The surface covered by the nanobody lay mainly along one helix of the bacterial plasmid maintenance system killer protein, where aspartates sat among alanines and a methionine, and extended to the N-terminus and a neighbouring helix. All structures and binding outcomes described here were computed rather than measured.

Target sequence: MIQTFADGATRRLFEDDRRRGFRGLDYERALMLLDALDAATSLAALRSLQATRLHALKGPHKGRWAMTVNARWRISFRFRAGNAGEVRIEDYHKG

Starting nanobody sequence: QVQLVESGGGMVQPGGSLRLSCAASGFTFSKRLMSWVRRAPGKGPEWVSTISKFGVLSSYAESVEGRFTISRDNAKNTLYLQMNSLKPEDTALYYCAKVDRDSGPGDYEYWGQGTQVTVSS

Predicted structure:
Amino acid sequence: MIQTFADGATRRLFEDDRRRGFRGLDYERALMLLDALDAATSLAALRSLQATRLHALKGPHKGRWAMTVNARWRISFRFRAGNAGEVRIEDYHKG
Amino acid sequence: QVQLVESGGGMVQPGGSLRLSCAASGFTFSKRLMSWVRRAPGKGPEWVSTISKFGVLSSYAESVEGRFTISRDNAKNTLYLQMNSLKPEDTALYYCAKVDRDSGPGDYEYWGQGTQVTVSS
């Protein structure tokens, strides 16, 4: 389950369907990916959904995972013991 | 007042099928993870299946995977469990449950009264 968010805009999107702060985001896909992340009990379960494009992050973000939303946006998170934390929709170019 | 009302149980022979329903009220059903949990005679609760709020991901206990299918209709506030290829070991009282985000794994906020499934020859 998603336990924590890294920013308020991501939290408000997932919890309240408040669609602002992400210019050019595919909101329907972002919500579907967050829904899958919230229900996932393992990374293997999440990876078995081909559309997630789950991958490990490297460099300064080592220890985090990401799912691609569209060309500009991804969802990054930490995953441990069936729980997702520090969940954030982020711009590939900003960070 | 949260209410969960299970139905669709009954007696069937091994290899048979049943479809369980759970009518939900008193909370925003479409915003919650939902689960099926069962209690066999003389045993504690056993998790069966969980479905995400939009139905994008479903998960199953190993003992039922491939035989049971969880689904939901958020417009009708209803959770379903299609049970195929039933075995005597599936005999139990089946409950739907609202997953409590704050209580940790395996904890459930509310239980219905349950619906009995009996599989015997």

Residues were numbered sequentially along each chain, and all substitutions were in the binder. Initially, its CDR2 lay over target Asp35 and the adjacent alanines, while CDR1 and CDR3 reached target Met1. Each trial was compared with the best design so far, termed the reference.

## Trial 1: p.Ser52His

Binder Ser52, in CDR2, lay against target Asp35 and hydrogen-bonded to it. When p.Ser52His was introduced into the reference, predicted binding was weakened. No reliable pose emerged, but an imidazole ring may have been too large to replace the hydroxyl.

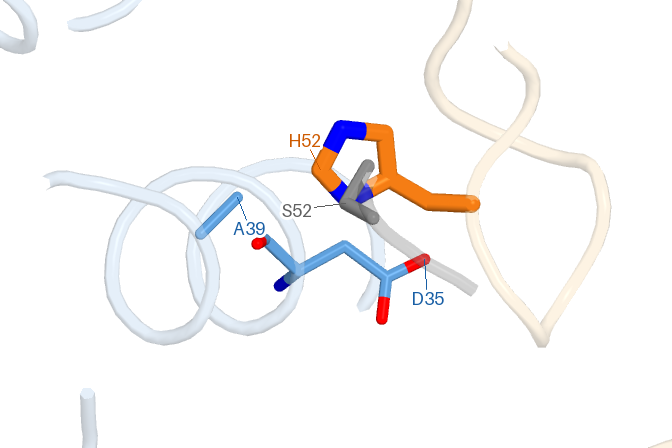
Close-up of p.Ser52His with target Asp35 and Ala39, showing the old side chain in gray, the new one in orange and target residues in blue. Here and below, any dashes link polar atoms that lie close in one sampled model; the text follows the consensus of the predictions, so the two can differ.

## Trial 2: p.Gly55Ser

Binder Gly55, in CDR2, only grazed target Asp35. With p.Gly55Ser, the modelled complex seemed more tightly bound, and the substitution was carried forward. Serine made equally marginal contact, leaving the gain unexplained, although replacing a flexible glycine may have steadied the loop.

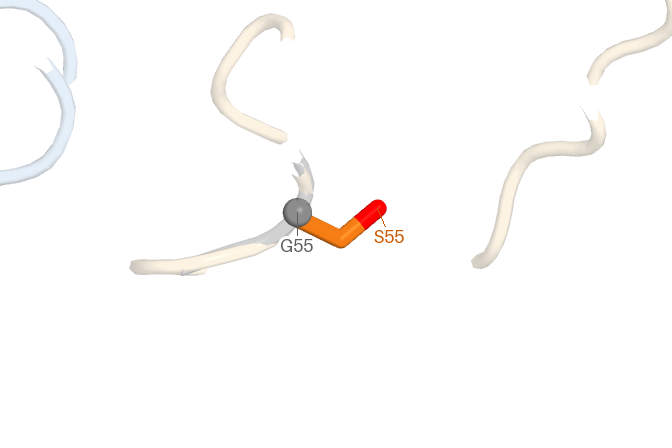
Close-up of p.Gly55Ser, with no target residue near enough to be drawn.

## Trial 3: p.Val56Tyr

Binder Val56, in CDR2, rested on target Met32, Asp35 and Ala36, with its backbone hydrogen-bonded to Asp35. Under p.Val56Tyr, predicted affinity went down sharply. The variant could not be placed with confidence; a rigid aromatic ring probably found too little room against the helix.

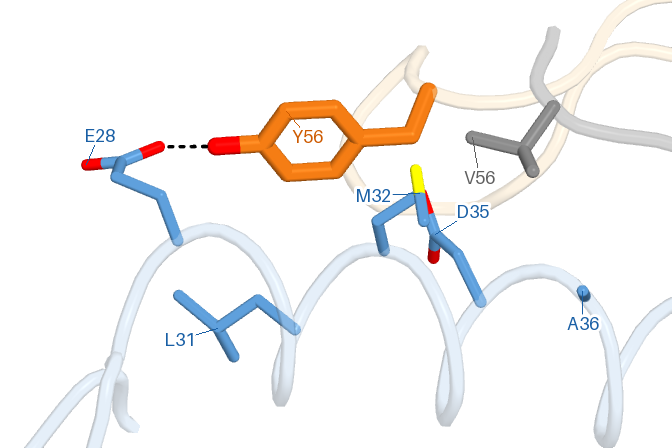
Close-up of p.Val56Tyr with target Met32, Asp35, Ala36 and nearby residues.

## Trial 4: p.Leu33Tyr + p.Val56Asn

In the reference, binder Leu33 of CDR1 touched target Met1, Asp38 and Ala39, while binder Val56 lay on the helix. The prediction for p.Leu33Tyr + p.Val56Asn: a much worse binder. Its pose was uncertain, and either the bulk of tyrosine or the polarity of asparagine could have spoiled the packing.

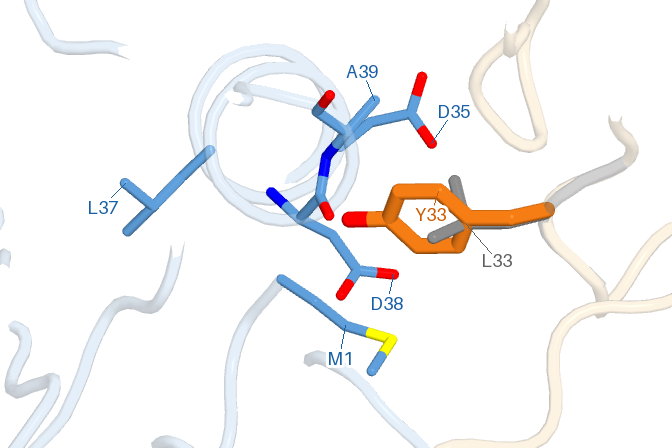
Close-up of p.Leu33Tyr, laid onto the earlier design's pose, with target Met1, Asp38, Ala39 and nearby residues.

## Trial 5: p.Val56Arg

This substitution put a long, charged side chain where binder Val56 met target Met32, Asp35 and Ala36. It seemed that p.Val56Arg left predicted affinity far lower. No dependable pose was obtained. Despite the nearby aspartate, a large guanidinium group apparently suited this partly nonpolar patch poorly.

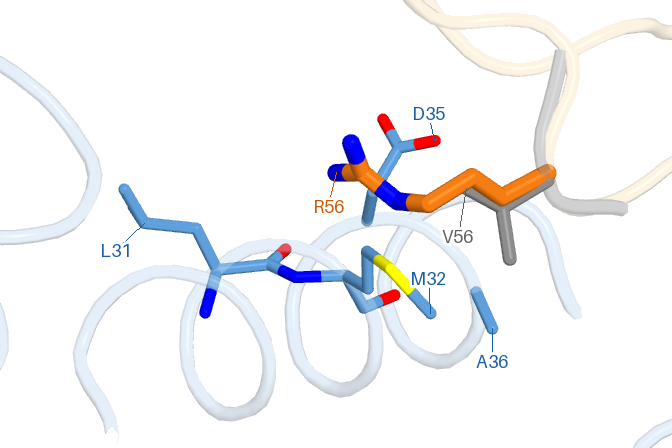
Close-up of p.Val56Arg, laid onto the earlier design's pose, with target Leu31, Met32, Asp35 and Ala36.

## Trial 6: p.Arg101Lys

Binder Arg101, in CDR3, lay against target Met1, hydrogen-bonded to the Ile2 backbone and formed a salt bridge with Asp38. According to the model, p.Arg101Lys likely had no effect on binding, and it was not retained. Lysine instead touched target Gln3 and bonded to its backbone, which may have offset the lost interactions.

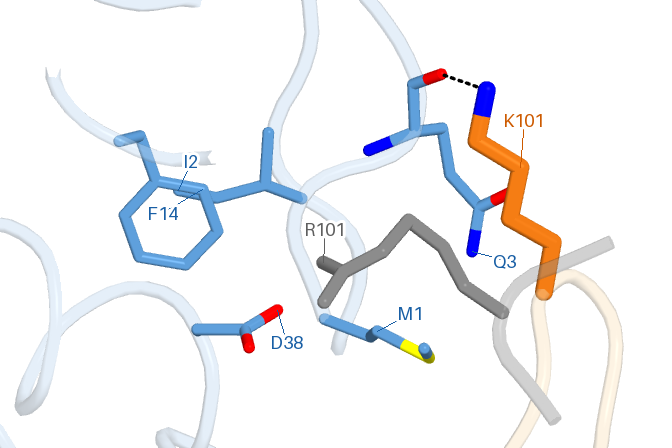
Close-up of p.Arg101Lys with target Met1, Ile2, Gln3, Phe14 and Asp38.

## Trial 7: p.Val56Ala

Here binder Val56 was shortened where it faced target Met32, Asp35 and Ala36. When p.Val56Ala was introduced, predicted binding was essentially unchanged, and valine stayed. Alanine kept the same contacts, and binder Ser55 gained a backbone hydrogen bond to target Asp35. Valine's branching thus appeared dispensable.

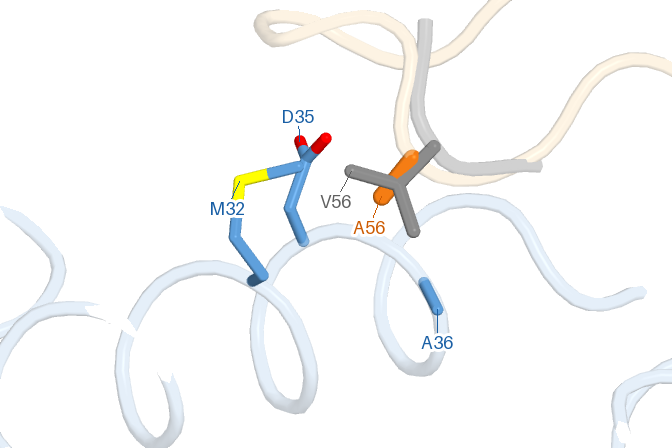
Close-up of p.Val56Ala with target Met32, Asp35 and Ala36.

## Trial 8: p.Lys53His

Binder Lys53, in CDR2, lay against target Phe14 and hydrogen-bonded to that residue's backbone, while its own backbone bonded to target Asp35. With p.Lys53His, the modelled complex seemed far more loosely bound. Its geometry was unresolved, but histidine, shorter and mostly neutral, plausibly lacked the necessary reach or charge.

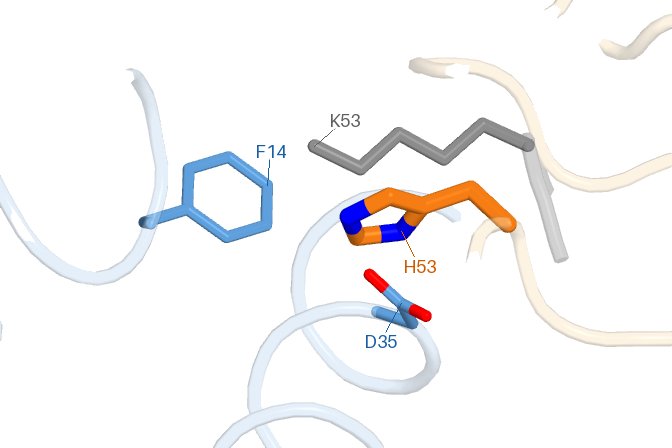
Close-up of p.Lys53His with target Phe14 and Asp35.

## Trial 9: p.Val56Trp + p.Arg101Glu

Binder Val56 sat against the target helix, and binder Arg101 paired with target Asp38. Under p.Val56Trp + p.Arg101Glu, computed affinity fell steeply, and no credible pose remained. The indole may have crowded the helix and the glutamate may have repelled Asp38, but their effects could not be separated.

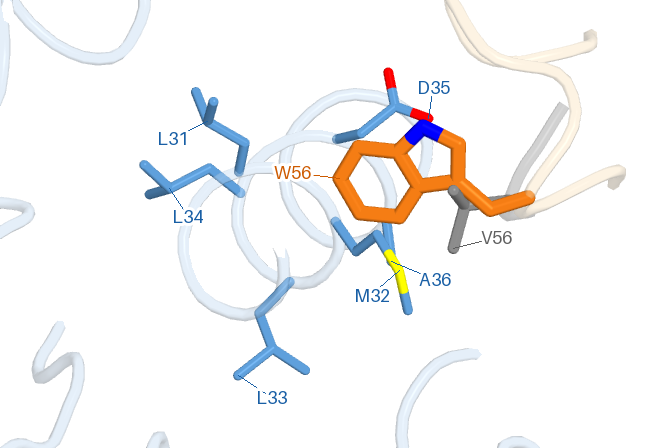
Close-up of p.Val56Trp, laid onto the earlier design's pose, with target residues Leu31 to Ala36.

## Trial 10: p.Val99Asp

Binder Val99, in CDR3, made nonpolar contact with target Met1. The computed result for p.Val99Asp: a far worse binder. The new contacts could not be assigned, although burying a carboxylate against methionine would probably have been costly.

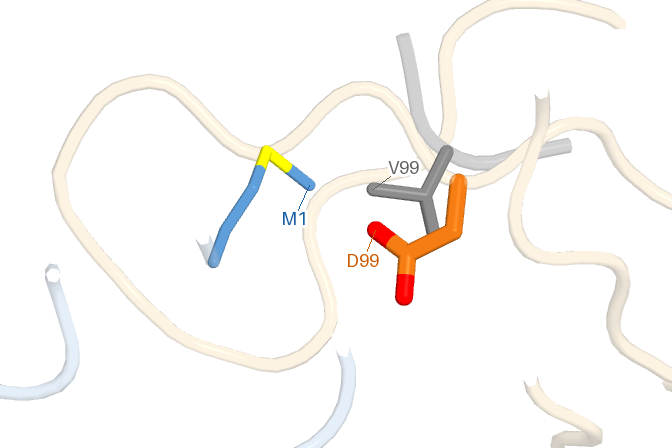
Close-up of p.Val99Asp with target Met1.

## Trial 11: p.Val99Tyr + p.Arg101Tyr

Binder Val99 and Arg101 both touched target Met1, and the arginine also engaged target Ile2 and Asp38. It appeared that p.Val99Tyr + p.Arg101Tyr left predicted affinity lower. Tyr99 still met Met1, whereas Tyr101 contacted only Asp38, through packing and a hydrogen bond. Loss of the salt bridge and arginine's N-terminal contacts may have mattered, as may the bulk at position 99.

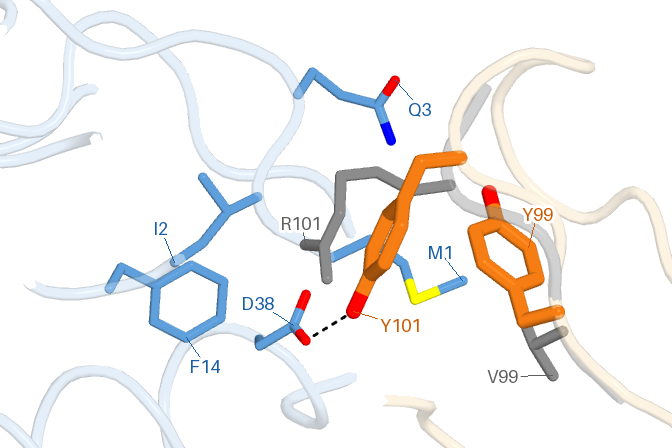
Close-up of p.Val99Tyr + p.Arg101Tyr with target Met1, Ile2, Gln3, Phe14 and Asp38.

## Trial 12: p.Ser52Asn + p.Arg101Asn

Binder Ser52 and Arg101 engaged target Asp35 and Asp38, respectively. Judging from the model, p.Ser52Asn + p.Arg101Asn likely diminished binding greatly. The binder's placement was unreliable. Asparagine may have been too large at the first position, too short and uncharged at the second, or both.

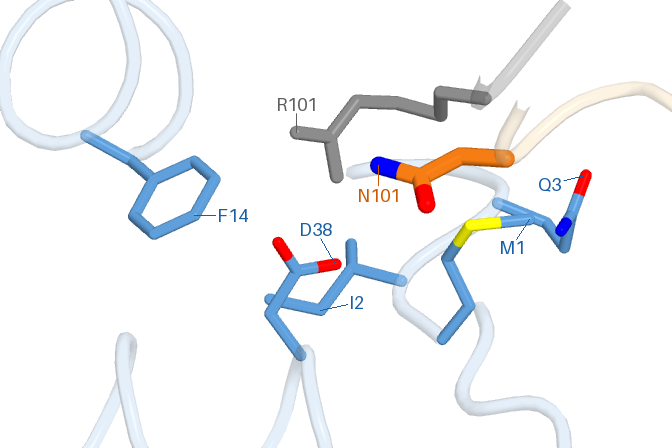
Close-up of p.Arg101Asn, laid onto the earlier design's pose, with target Met1, Ile2, Gln3, Phe14 and Asp38.

## Trial 13: p.Lys53Arg + p.Val56Met

Binder Lys53 reached target Phe14, and binder Val56 covered target Met32, Asp35 and Ala36. When p.Lys53Arg + p.Val56Met was introduced, predicted binding improved, and both substitutions joined Ser55 in the reference. Arg53 kept lysine's contacts and added a salt bridge to Asp35, while Met56 preserved those of valine. The charge pairing or methionine's pliable nonpolar chain could have helped, but neither substitution was tested alone.

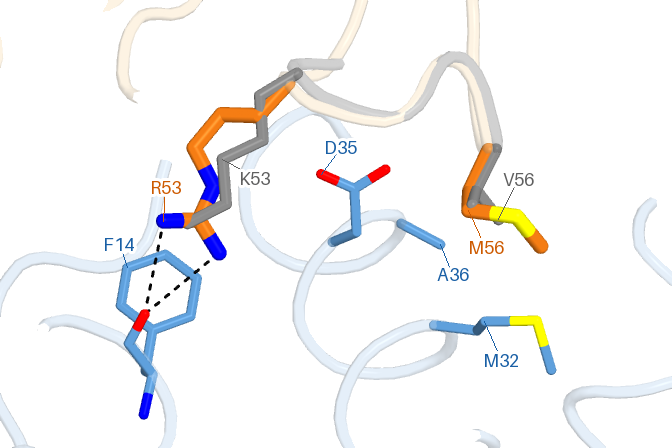
Close-up of p.Lys53Arg + p.Val56Met with target Phe14, Met32, Asp35 and Ala36.

## Trial 14: p.Leu33Gln

Binder Leu33 nestled among target Met1, Asp38 and Ala39. With p.Leu33Gln, the predicted complex seemed much more loosely bound. Glutamine hydrogen-bonded to the side chain and backbone of Asp38 and still touched Ala39, but lost Met1. The new bonds apparently did not repay the lost hydrophobic packing and the cost of desolvating an amide.

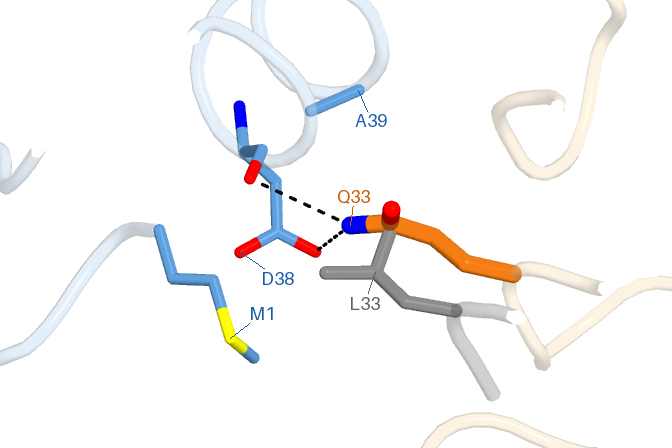
Close-up of p.Leu33Gln with target Met1, Asp38 and Ala39.

## Trial 15: p.Ser59Asn

Binder Ser59, in CDR2, scarcely reached target Ala39 and Thr41. Under p.Ser59Asn, predicted affinity went up, and the variant became the reference. Asparagine formed a hydrogen bond to the Ala39 backbone, suggesting that its longer side chain closed a gap that serine could not.

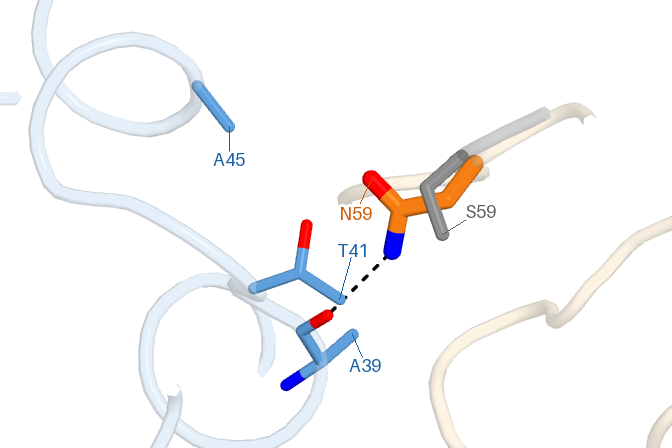
Close-up of p.Ser59Asn with target Ala39, Thr41 and Ala45.

## Trial 16: p.Arg53Tyr

Binder Arg53 still engaged target Phe14 and Asp35, although its salt bridge was absent from the current reference. The prediction for p.Arg53Tyr: a far worse binder. No trustworthy pose resulted. As with histidine, a ring seemed a poor replacement for a flexible, positively charged chain.

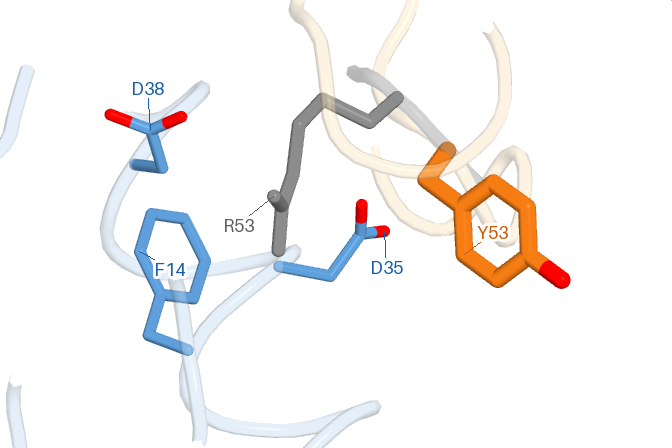
Close-up of p.Arg53Tyr with target Phe14, Asp35 and Asp38.

## Trial 17: p.Phe54Arg + p.Arg101Leu

Binder Phe54, in CDR2, rested on target Asp35 and bonded to it through the backbone. Binder Arg101 now touched target Met1 and Phe14 while pairing with Asp38. It seemed that p.Phe54Arg + p.Arg101Leu left expected affinity much lower. With the pose undetermined, loss of the aromatic ring and loss of the salt bridge both remained possible causes.

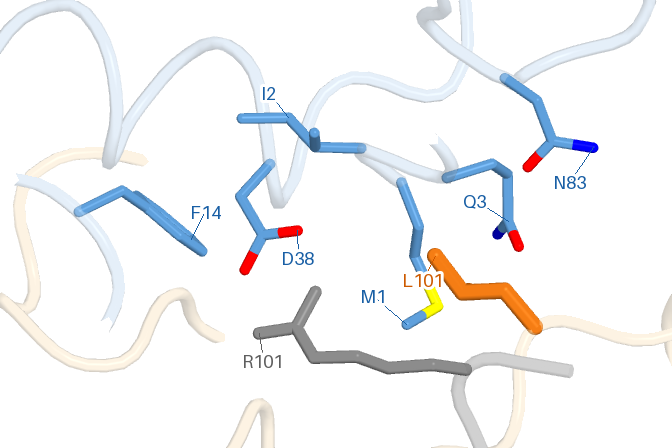
Close-up of p.Arg101Leu, laid onto the earlier design's pose, with target Met1, Phe14, Asp38 and nearby residues.

## Trial 18: p.Leu57Met

Binder Leu57, in CDR2, covered target Ala36, Ala39, Ala40 and Leu49. By the model's account, p.Leu57Met likely had no effect on binding, and leucine was kept. Methionine retained these contacts and also reached target Ala45 and Leu46, so leucine perhaps already covered the useful part of this hydrophobic patch.

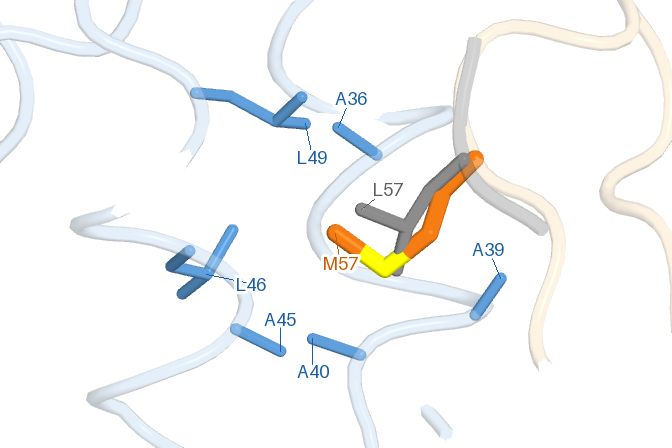
Close-up of p.Leu57Met with target Ala36, Ala39, Ala40, Ala45, Leu46 and Leu49.

## The final design and the target's preferences

The best design carried p.Lys53Arg + p.Gly55Ser + p.Val56Met + p.Ser59Asn. It ranked far above the start in predicted binding, and its interface was modelled with moderate confidence.

Final nanobody sequence: QVQLVESGGGMVQPGGSLRLSCAASGFTFSKRLMSWVRRAPGKGPEWVSTISRFSMLSNYAESVEGRFTISRDNAKNTLYLQMNSLKPEDTALYYCAKVDRDSGPGDYEYWGQGTQVTVSS

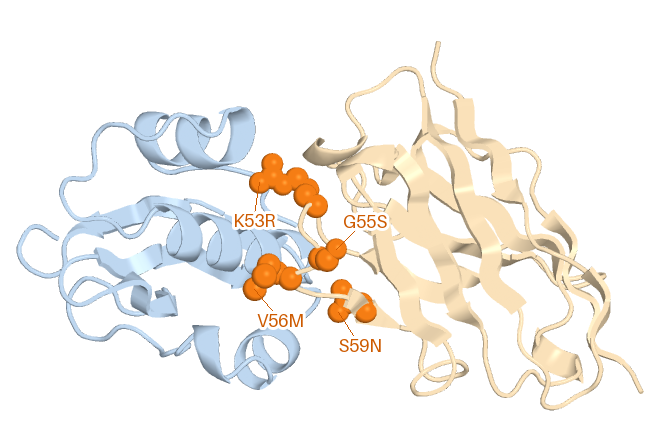
The whole final complex, with the target pale blue, the binder pale orange and side chains that differ from the start as orange spheres.

The predictions favored a CDR2 fitted closely around target Asp35, which was held by the small Ser52 and the backbones of binder residues 53, 54 and 56. Within this loop they preferred a long cationic side chain at 53, serine over glycine at 55, and asparagine at 59 to reach the target backbone. Position 56 accepted small or flexible nonpolar residues, and 57 accepted leucine or methionine. Near target Met1, the predictions favored hydrophobic residues at binder positions 33 and 99, with arginine or lysine at 101.

They disfavored histidine at 52, rings at 53, tyrosine or arginine at 56, glutamine at 33 and aspartate at 99. Every variant lacking a positive charge at 101 also ranked lower, although each carried a second substitution. Overall, an added hydrogen bond was favored where little contact had existed, but not where it displaced nonpolar packing.